# An antibody Fv against Listeria Lmo1139

A lone tryptophan sits on a strand of the Listeria protein Lmo1139, in a site that also takes in neighbouring strands and a helical surface. Below, edits to an antibody Fv directed at this site are each compared with the reference, the best design so far. All structures and effects of edits are inferred by computation, not measured.

Target sequence: MQEVTIKLNEELKTINVSLVFASKNPQTNQTNVNLSYSEKDEQKWLQLFCVEEEIETLIPGIREGKITDLSQYVIQEVD

Starting design: VH: EVQLVESGGGLVQPGGSLRLSCAASGFDFNLFFMNWVRQAPGKGLEWVGEIEIKPFSYTTHYAESVKGRFTISRDDSKNSLYLQMNSLKTEDTAVYYCARLNQYYPLGDNEDENKDPWGQGTTVTVSS VL: DIVMTQTPLSLSVTPGQPASISCKSSQSGSDVLLILGLNWVLQKPGQSPQRLIYEASNRDSGVPDRFSGSGSGTDFTLKISRVEAEDVGVYYCMQAYYFPTFGQGTKLEIK

Predicted structure:
Amino acid sequence: MQEVTIKLNEELKTINVSLVFASKNPQTNQTNVNLSYSEKDEQKWLQLFCVEEEIETLIPGIREGKITDLSQYVIQEVD
Amino acid sequence: EVQLVESGGGLVQPGGSLRLSCAASGFDFNLFFMNWVRQAPGKGLEWVGEIEIKPFSYTTHYAESVKGRFTISRDDSKNSLYLQMNSLKTEDTAVYYCARLNQYYPLGDNEDENKDPWGQGTTVTVSS
Amino acid sequence: DIVMTQTPLSLSVTPGQPASISCKSSQSGSDVLLILGLNWVLQKPGQSPQRLIYEASNRDSGVPDRFSGSGSGTDFTLKISRVEAEDVGVYYCMQAYYFPTFGQGTKLEIK
Repeated sequence: MQEVTIKLNEELKTINVSLVFASKNPQTNQTNVNLSYSEKDEQKWLQLFCVEEEIETLIPGIREGKITDLSQYVIQEVD
Repeated sequence: EVQLVESGGGLVQPGGSLRLSCAASGFDFNLFFMNWVRQAPGKGLEWVGEIEIKPFSYTTHYAESVKGRFTISRDDSKNSLYLQMNSLKTEDTAVYYCARLNQYYPLGDNEDENKDPWGQGTTVTVSS
Repeated sequence: DIVMTQTPLSLSVTPGQPASISCKSSQSGSDVLLILGLNWVLQKPGQSPQRLIYEASNRDSGVPDRFSGSGSGTDFTLKISRVEAEDVGVYYCMQAYYFPTFGQGTKLEIK
């Protein structure tokens, strides 16, 4: 698991990410980095909106623990 | 152990219907997009479609060759994936596999997280 | 849709000799995304497909080191440094970045 800081509802929050994958919305071509984490025994999902070129930095950086501050990205809760 | 087991194949006449099932175990099924892939006799692998997960509204996508005739669904409470096949054609004759194909990056020390399981397949034969 | 094109479609190889299979994508998108989602899958006779290589060059657990993958842009290669009898089957490249699509397959046989 990798610890990252995000901003949700104008508040900083630290989560432990257990799963990451990239996806692209087929209708809008919007690129997302999708993050899964567990909180209070509930699995939760976040979508981080980015441009395609950022994937090569974000995914390895999160996997290796080199990127821990995601608070500058637009992030949407999904559930 | 990660397993996918397909069932429900059989012999069907053209224009008929059939429903395939896939039982998943050994992983958190509700976290992963799921796919159907088929292989006609003596032919290569052909993607049939995918279903996304609950946070993505269970959205489905289909290959053009099956669009409008096939419907993918899932039941996360039963760890099960389904393929409803209607208006079957002889060209739909194939072994059907369920599979987890999309690229995922589990985080931590789990070397096994990069395995993408395939089922053993179930045979659908459409003939007059 | 991303079309994956494999060459050759058939190989007949003397045991101990090398083999090489090429896979080309119709769309380059981001090179990183294609690399991150480029897999090689082997279907041995009478068996279900199983992944050999993920992220273009990473071997799955239990895959011998005589298998290697490489590539950049739209061009990807699977190499077997010394073919053994157990390597027979059909090899597929597939991309998993967008909706999964497969190459046509390359049948590997032993002479």

Numbering is sequential along each chain, not by an antibody scheme. Binder residues are marked heavy or light, and all others belong to the target.

At the start, heavy CDR-H3 makes backbone hydrogen bonds with target M1, S18 and V20. Heavy CDR-H2 covers the tryptophan, W45, while light CDR-L1 meets helical I55 and E56. Light E55 forms a salt bridge with target R63.

## Light CDR-L3 and the rim

How does light Y98->L look for binding?

Prediction: Unremarkable, with binding about the same. This CDR-L3 tyrosine rests against target K24 and P26, whereas the smaller leucine meets S23. Light F99 also leaves P26, and heavy P55 gains D79. The contacts around P26 seem to be replaceable, but the exchange brings no advantage, so the starting design remains the reference.

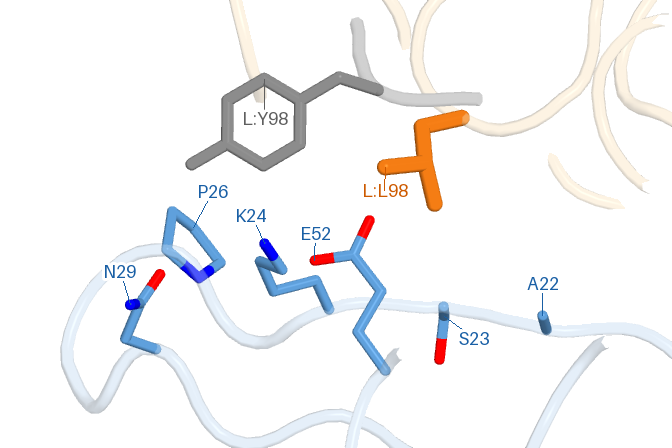
Light Y98->L near target S23, K24 and P26, with the old side chain gray, the new one orange and target residues blue. Throughout, dashed lines are the polar contacts of just the one model drawn; the text counts only contacts that most of the models share.

## Heavy CDR-H1 and CDR-H3 along the strand

How is the thermodynamic favourability of binding affected by heavy F32->Y with heavy L107->Q?

Prediction: It goes down. In the reference, heavy F32 of CDR-H1 only grazes L19. Heavy L107 of CDR-H3 nestles among M1, Q2, V17, S18, V20 and R63, with backbone hydrogen bonds to M1 and S18. The variant cannot be placed reliably, so its contacts are unknown. A polar amide plausibly suits this partly hydrophobic niche less than leucine does, though either edit could be responsible. Neither is kept.

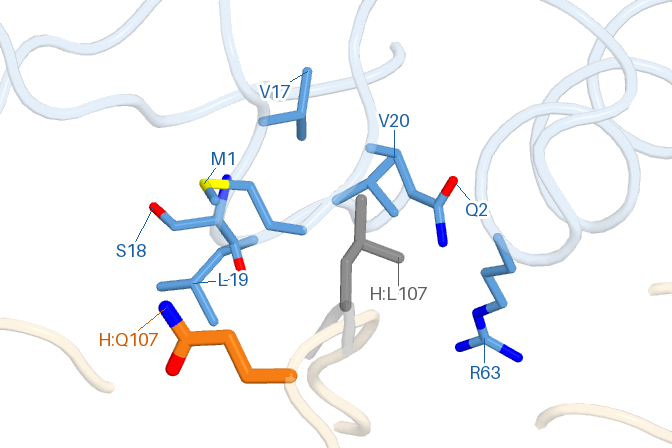
Heavy L107->Q with target M1, Q2, V17, S18, V20 and R63.

Do heavy F33->W and heavy P106->V make this a weaker binder?

Prediction: Not weaker; stronger, in fact. At heavy 33 in CDR-H1, tryptophan keeps phenylalanine's contact with F21 and offers a broader ring. At heavy 106 in CDR-H3, proline lies against L19, while valine only brushes S18 and L19. Light V32 gains I55 and light L36 gains I59, although heavy Y105 loses F21 and light D31 nears the similarly charged E52. More aromatic surface or a freer loop backbone may explain the gain. Both edits enter the reference.

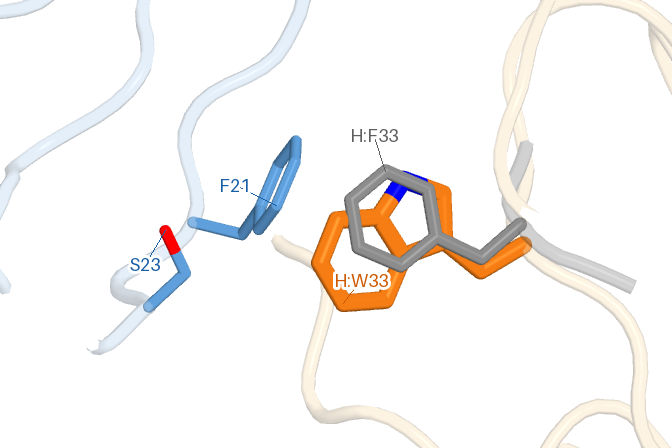
Heavy F33->W beside target F21 and S23.

How do heavy Y104->F and light N58->K look for binding?

Prediction: Poor; binding deteriorates. Either ring at heavy 104 in CDR-H3 contacts L19 and F21. Light N58 in CDR-L2 has no stable partner on the target, but lysine there brings a positive charge near R63. Heavy L107 also loses its packing against M1, light V32 loses I55, and light Y98 loses P26. Repulsion and the missing hydroxyl are both possible causes, and the reference stands.

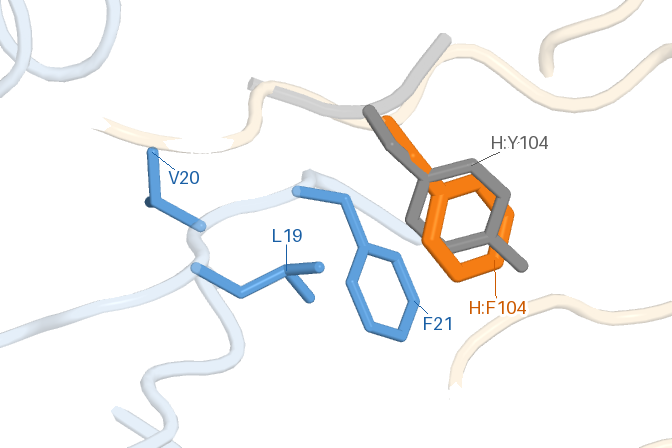
Heavy Y104->F beside target L19, V20 and F21.

What happens to the favourability of binding with heavy G108->S and heavy E113->Y?

Prediction: It goes up. Both positions lie in CDR-H3. Glycine at heavy 108 hardly reaches M1, whereas serine settles against S18 and forms a backbone hydrogen bond with it. At heavy 113, a glutamate with no lasting contact becomes a tyrosine lying on L19.

The pose shifts as well. Heavy F56 gains F21, heavy Y104 gains W45 and heavy V106 gains L19, while heavy F32, Y105 and L107 lose packing with L19, R63 and M1, respectively. Serine, less flexible than glycine, may steady the pairing with the strand, and tyrosine may shield hydrophobic surface. The edits are carried forward together, their separate shares unknown.

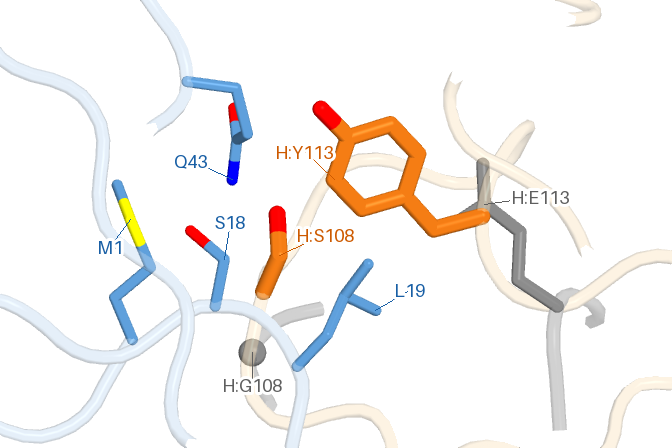
Heavy G108->S and heavy E113->Y with target M1, S18, L19 and Q43.

## The target's tryptophan and helical surface

Would heavy I53->E with light E55->Q weaken the binder?

Prediction: Yes, by a large margin. In the reference, heavy I53 of CDR-H2 lies against W45, and light E55 of CDR-L2 pairs with R63. No dependable pose emerges for the variant. Placing a carboxylate against an aromatic surface and neutralising a salt bridge could each be costly, but this design cannot separate the two. Both edits are dropped.

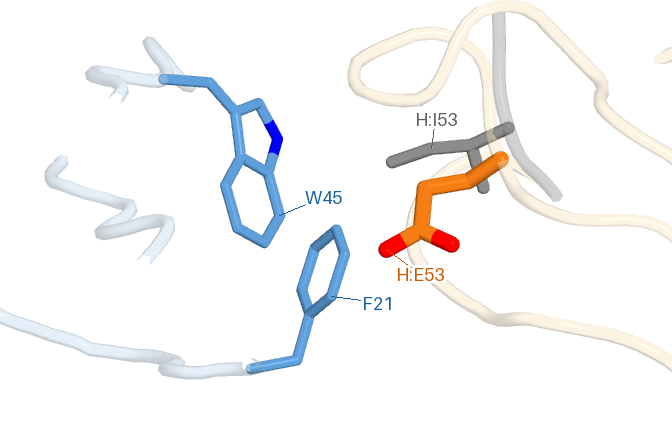
Heavy I53->E near target F21 and W45, with the variant laid onto the earlier design's pose.

What is the outlook for heavy S108->G with light L33->I?

Prediction: Poor; binding declines. Restoring glycine gives up the packing and backbone bond between heavy 108 and S18, leaving a faint touch on M1. In CDR-L1, leucine at light 33 meets I55 and I59, while isoleucine meets I55 and the charged E52. Heavy F56 loses F21, heavy Y104 loses W45, and light S30 loses a hydrogen bond to E56.

New contacts of heavy P55 with V78, and of heavy Y105 with F21 and R63, apparently fail to compensate. The result fits a useful role for heavy S108 without isolating it, and the reference is unchanged.

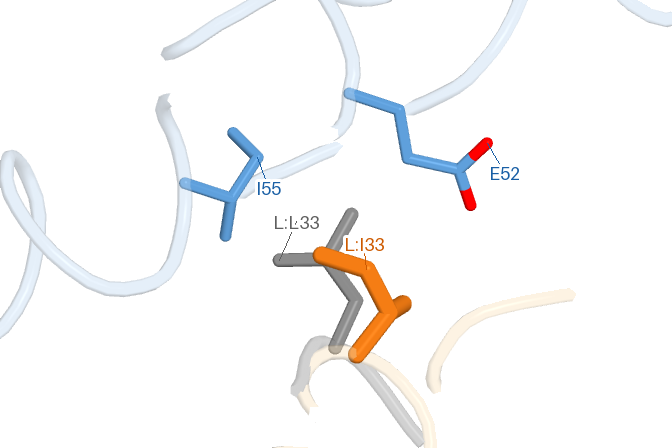
Light L33->I near target E52 and I55, with the old binder laid onto the new pose.

## Heavy CDR-H3 between strand and helix

How does the favourability of binding respond to heavy Y105->I with heavy L107->Y?

Prediction: It falls steeply. Isoleucine at heavy 105 keeps the backbone bond to V20 and the contact with I59, but trades packing against V20 for R63. Tyrosine at heavy 107 keeps leucine's backbone bonds and most of its neighbours, gaining M1 and losing I62. Heavy F56, Y104 and S108 lose packing with Q47, W45 and S18, respectively, while the light chain picks up E56, E52 and K24.

Since the backbone bonds at both edited positions survive, side-chain shape probably matters here. Neither edit is retained.

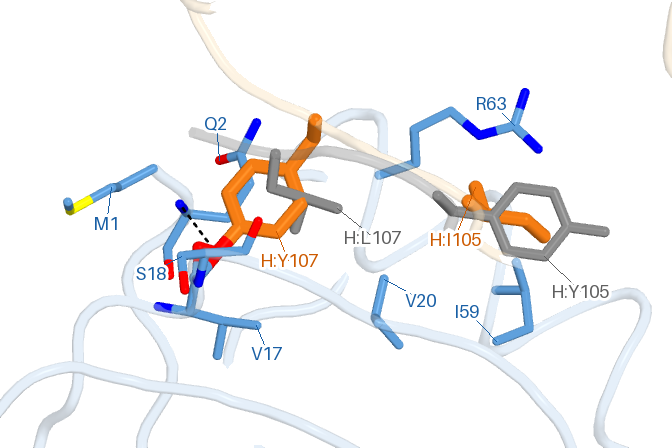
Heavy Y105->I and heavy L107->Y among target M1, Q2, V17, S18, V20, I59 and R63.

Does heavy Y104->F alone make a weaker binder?

Prediction: Yes, a much weaker one. Both rings touch L19, F21 and W45, so the contacts do not explain the loss. The only chemical difference is the hydroxyl, which might support the loop's shape or a polar interaction not evident here. The reference keeps tyrosine.

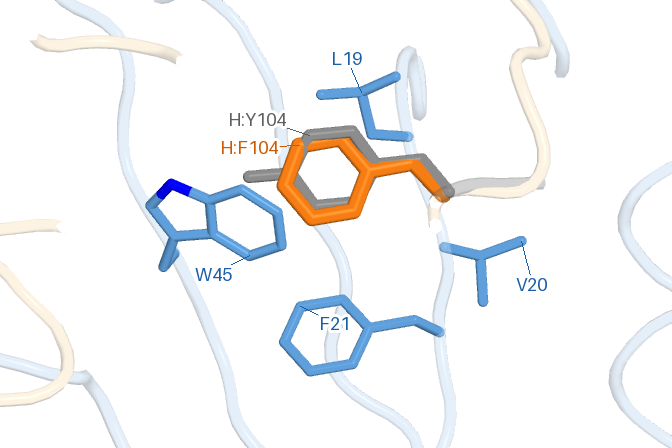
Heavy Y104->F with target L19, V20, F21 and W45.

## Peripheral loop positions and the aromatic patch

How does light A96->R look for binding?

Prediction: Promising; binding improves. Neither alanine nor arginine at this CDR-L3 position makes a consistent contact with the target, so the contacts offer no explanation. An indirect effect on the neighbouring loops is conceivable. As the only edit, light A96->R earns the credit and joins the reference.

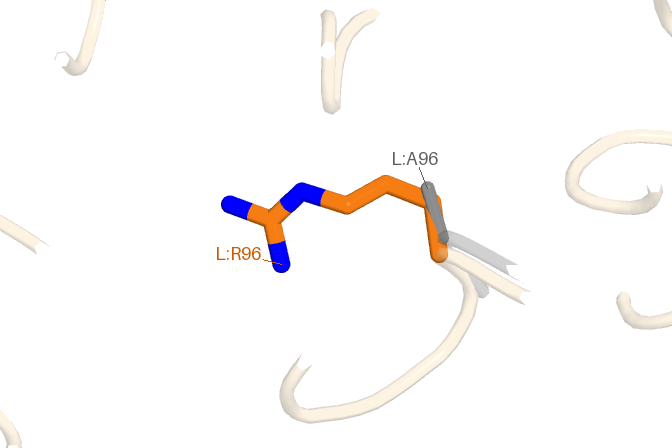
Light A96->R, with no target residue close enough to be drawn.

How is the favourability of binding affected by heavy Y104->F with light Y97->D?

Prediction: It goes down. The ring at heavy 104 still meets L19, F21 and W45, and heavy Y105 gains R63. Light 97 in CDR-L3 has no regular target contact as either residue. Losing the hydroxyl could account for the decline, given its effect alone. Both edits are set aside.

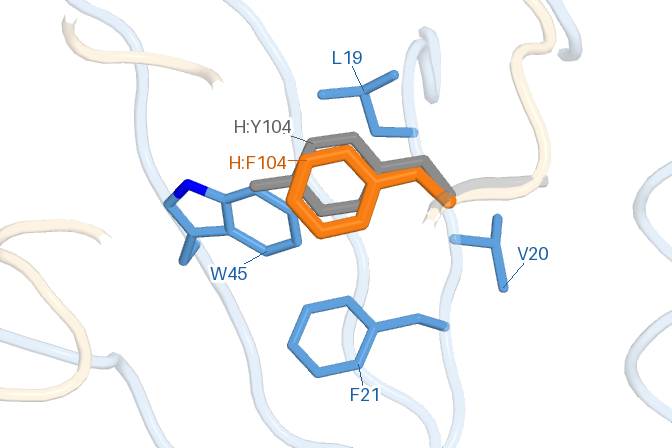
Heavy Y104->F near target L19, F21 and W45.

Is the binder weaker with heavy Y104->F and light N58->K, now applied to the current reference?

Prediction: Yes, far weaker. Phenylalanine preserves the contacts with L19, F21 and W45. Lysine again replaces an unengaged asparagine and approaches R63, and heavy L107 loses I62. Charge repulsion may contribute, but heavy Y104->F causes a large predicted loss without it. The reference holds.

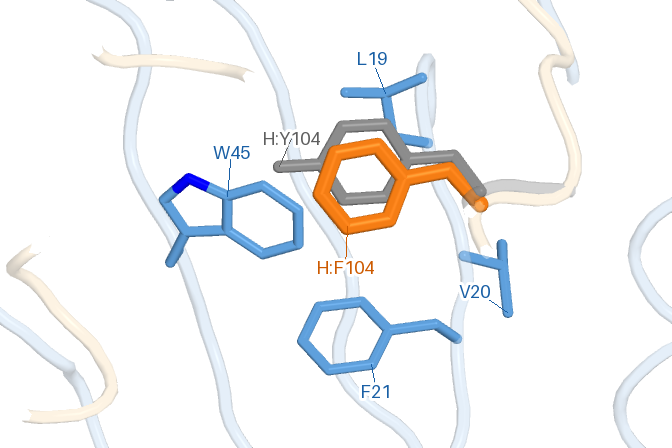
Target L19, V20, F21 and W45 around heavy Y104->F.

What is the outlook for heavy N30->S with heavy Y104->F?

Prediction: Very poor; binding deteriorates sharply. Heavy 30 in CDR-H1 has no settled contact before or after. Heavy 104 retains its hydrophobic partners, while heavy L107 slips away from I62. The absent hydroxyl is a likelier cause than the exchange of small polar residues, and neither edit is adopted.

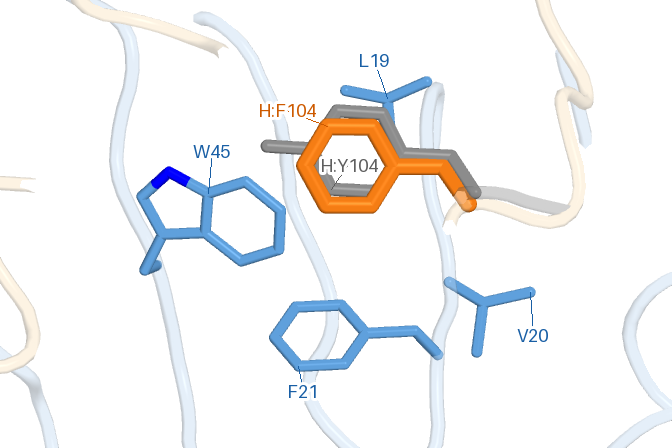
Heavy Y104->F alongside target L19, F21 and W45.

What do heavy Y104->F and light L34->G do to the favourability of binding?

Prediction: It drops a long way. Light 34 in CDR-L1 does not steadily engage the target as leucine or glycine. Heavy 104 keeps its neighbours, and heavy L107 again loses I62. Glycine could loosen the light-chain loop, though the heavy-chain edit may be explanation enough. The reference stays.

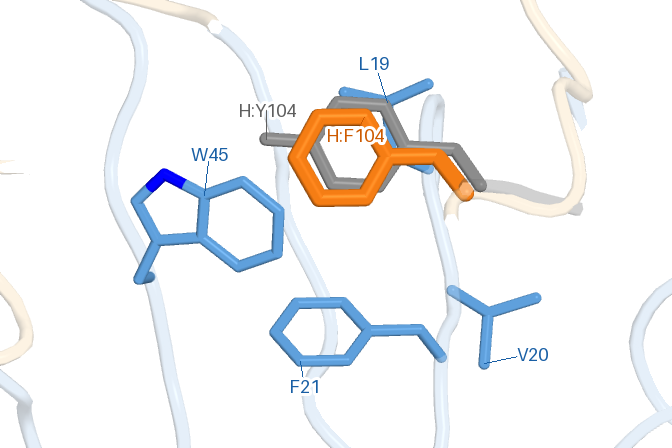
Heavy Y104->F shown with target L19, V20, F21 and W45.

Would heavy Y104->F with heavy N114->L give a weaker binder?

Prediction: Yes, a weaker one. Phenylalanine holds L19 and F21 but here loses W45. At heavy 114 in CDR-H3, neither asparagine nor leucine finds a lasting target contact, so the added hydrophobic surface seems to have nothing on the target to cover. Neither edit is carried forward.

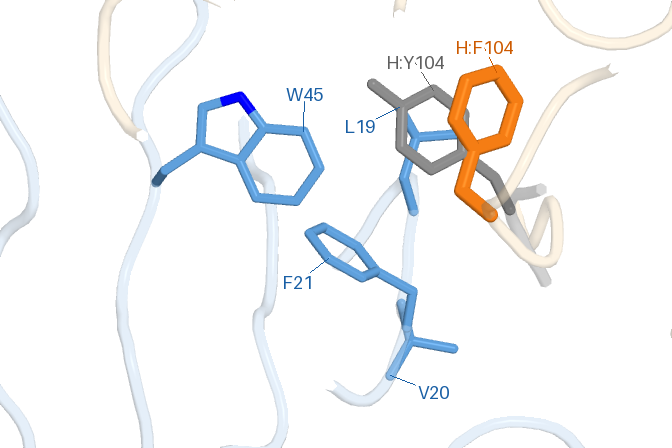
Heavy Y104->F next to target L19, F21 and W45.

## The whole interface

The best design carries heavy F33->W, P106->V, G108->S and E113->Y, together with light A96->R. It is predicted to bind far better than the starting design, with moderate confidence in the modelled interface.

Final design: VH: EVQLVESGGGLVQPGGSLRLSCAASGFDFNLFWMNWVRQAPGKGLEWVGEIEIKPFSYTTHYAESVKGRFTISRDDSKNSLYLQMNSLKTEDTAVYYCARLNQYYVLSDNEDYNKDPWGQGTTVTVSS VL: DIVMTQTPLSLSVTPGQPASISCKSSQSGSDVLLILGLNWVLQKPGQSPQRLIYEASNRDSGVPDRFSGSGSGTDFTLKISRVEAEDVGVYYCMQRYYFPTFGQGTKLEIK

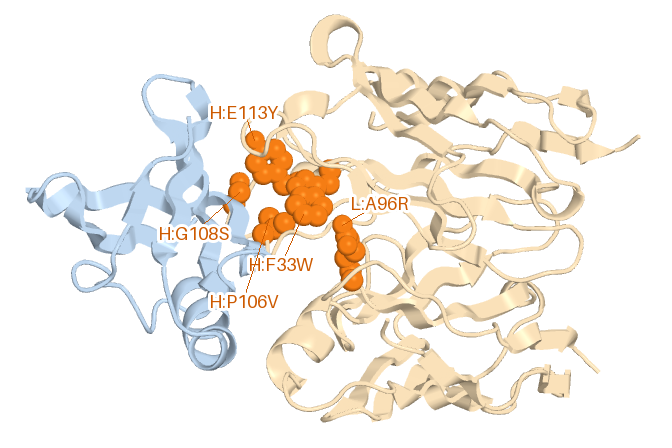
The final complex, with the target pale blue, the binder pale orange and side chains that differ from the start as orange spheres.

The predictions favour a heavy CDR-H3 that pairs its backbone with the target: heavy Y105 with V20, heavy L107 with M1 and S18, and heavy S108 with S18. The clearest side-chain preference is tyrosine at heavy 104, against L19, F21 and W45, since every design with phenylalanine there fares worse.

Evidence from paired edits also favours tyrosine at heavy 105, leucine at heavy 107 and serine at heavy 108. Around them, it supports tryptophan at heavy 33 on F21, valine at heavy 106 on L19, a hydrophobic heavy 53 on W45, leucine at light 33 on I55, and an acidic light 55 opposite R63. Heavy Y113 arrives with an improvement, though its L19 contact is not evident in the final interface. Arginine at light 96 is favoured despite having no steady target contact.

The predictions argue most firmly against removing the heavy Y104 hydroxyl. With less certainty about individual causes, they also disfavour a polar or bulky aromatic residue at heavy 107, a negative charge against W45, loss of the salt bridge, and a positive charge beside R63.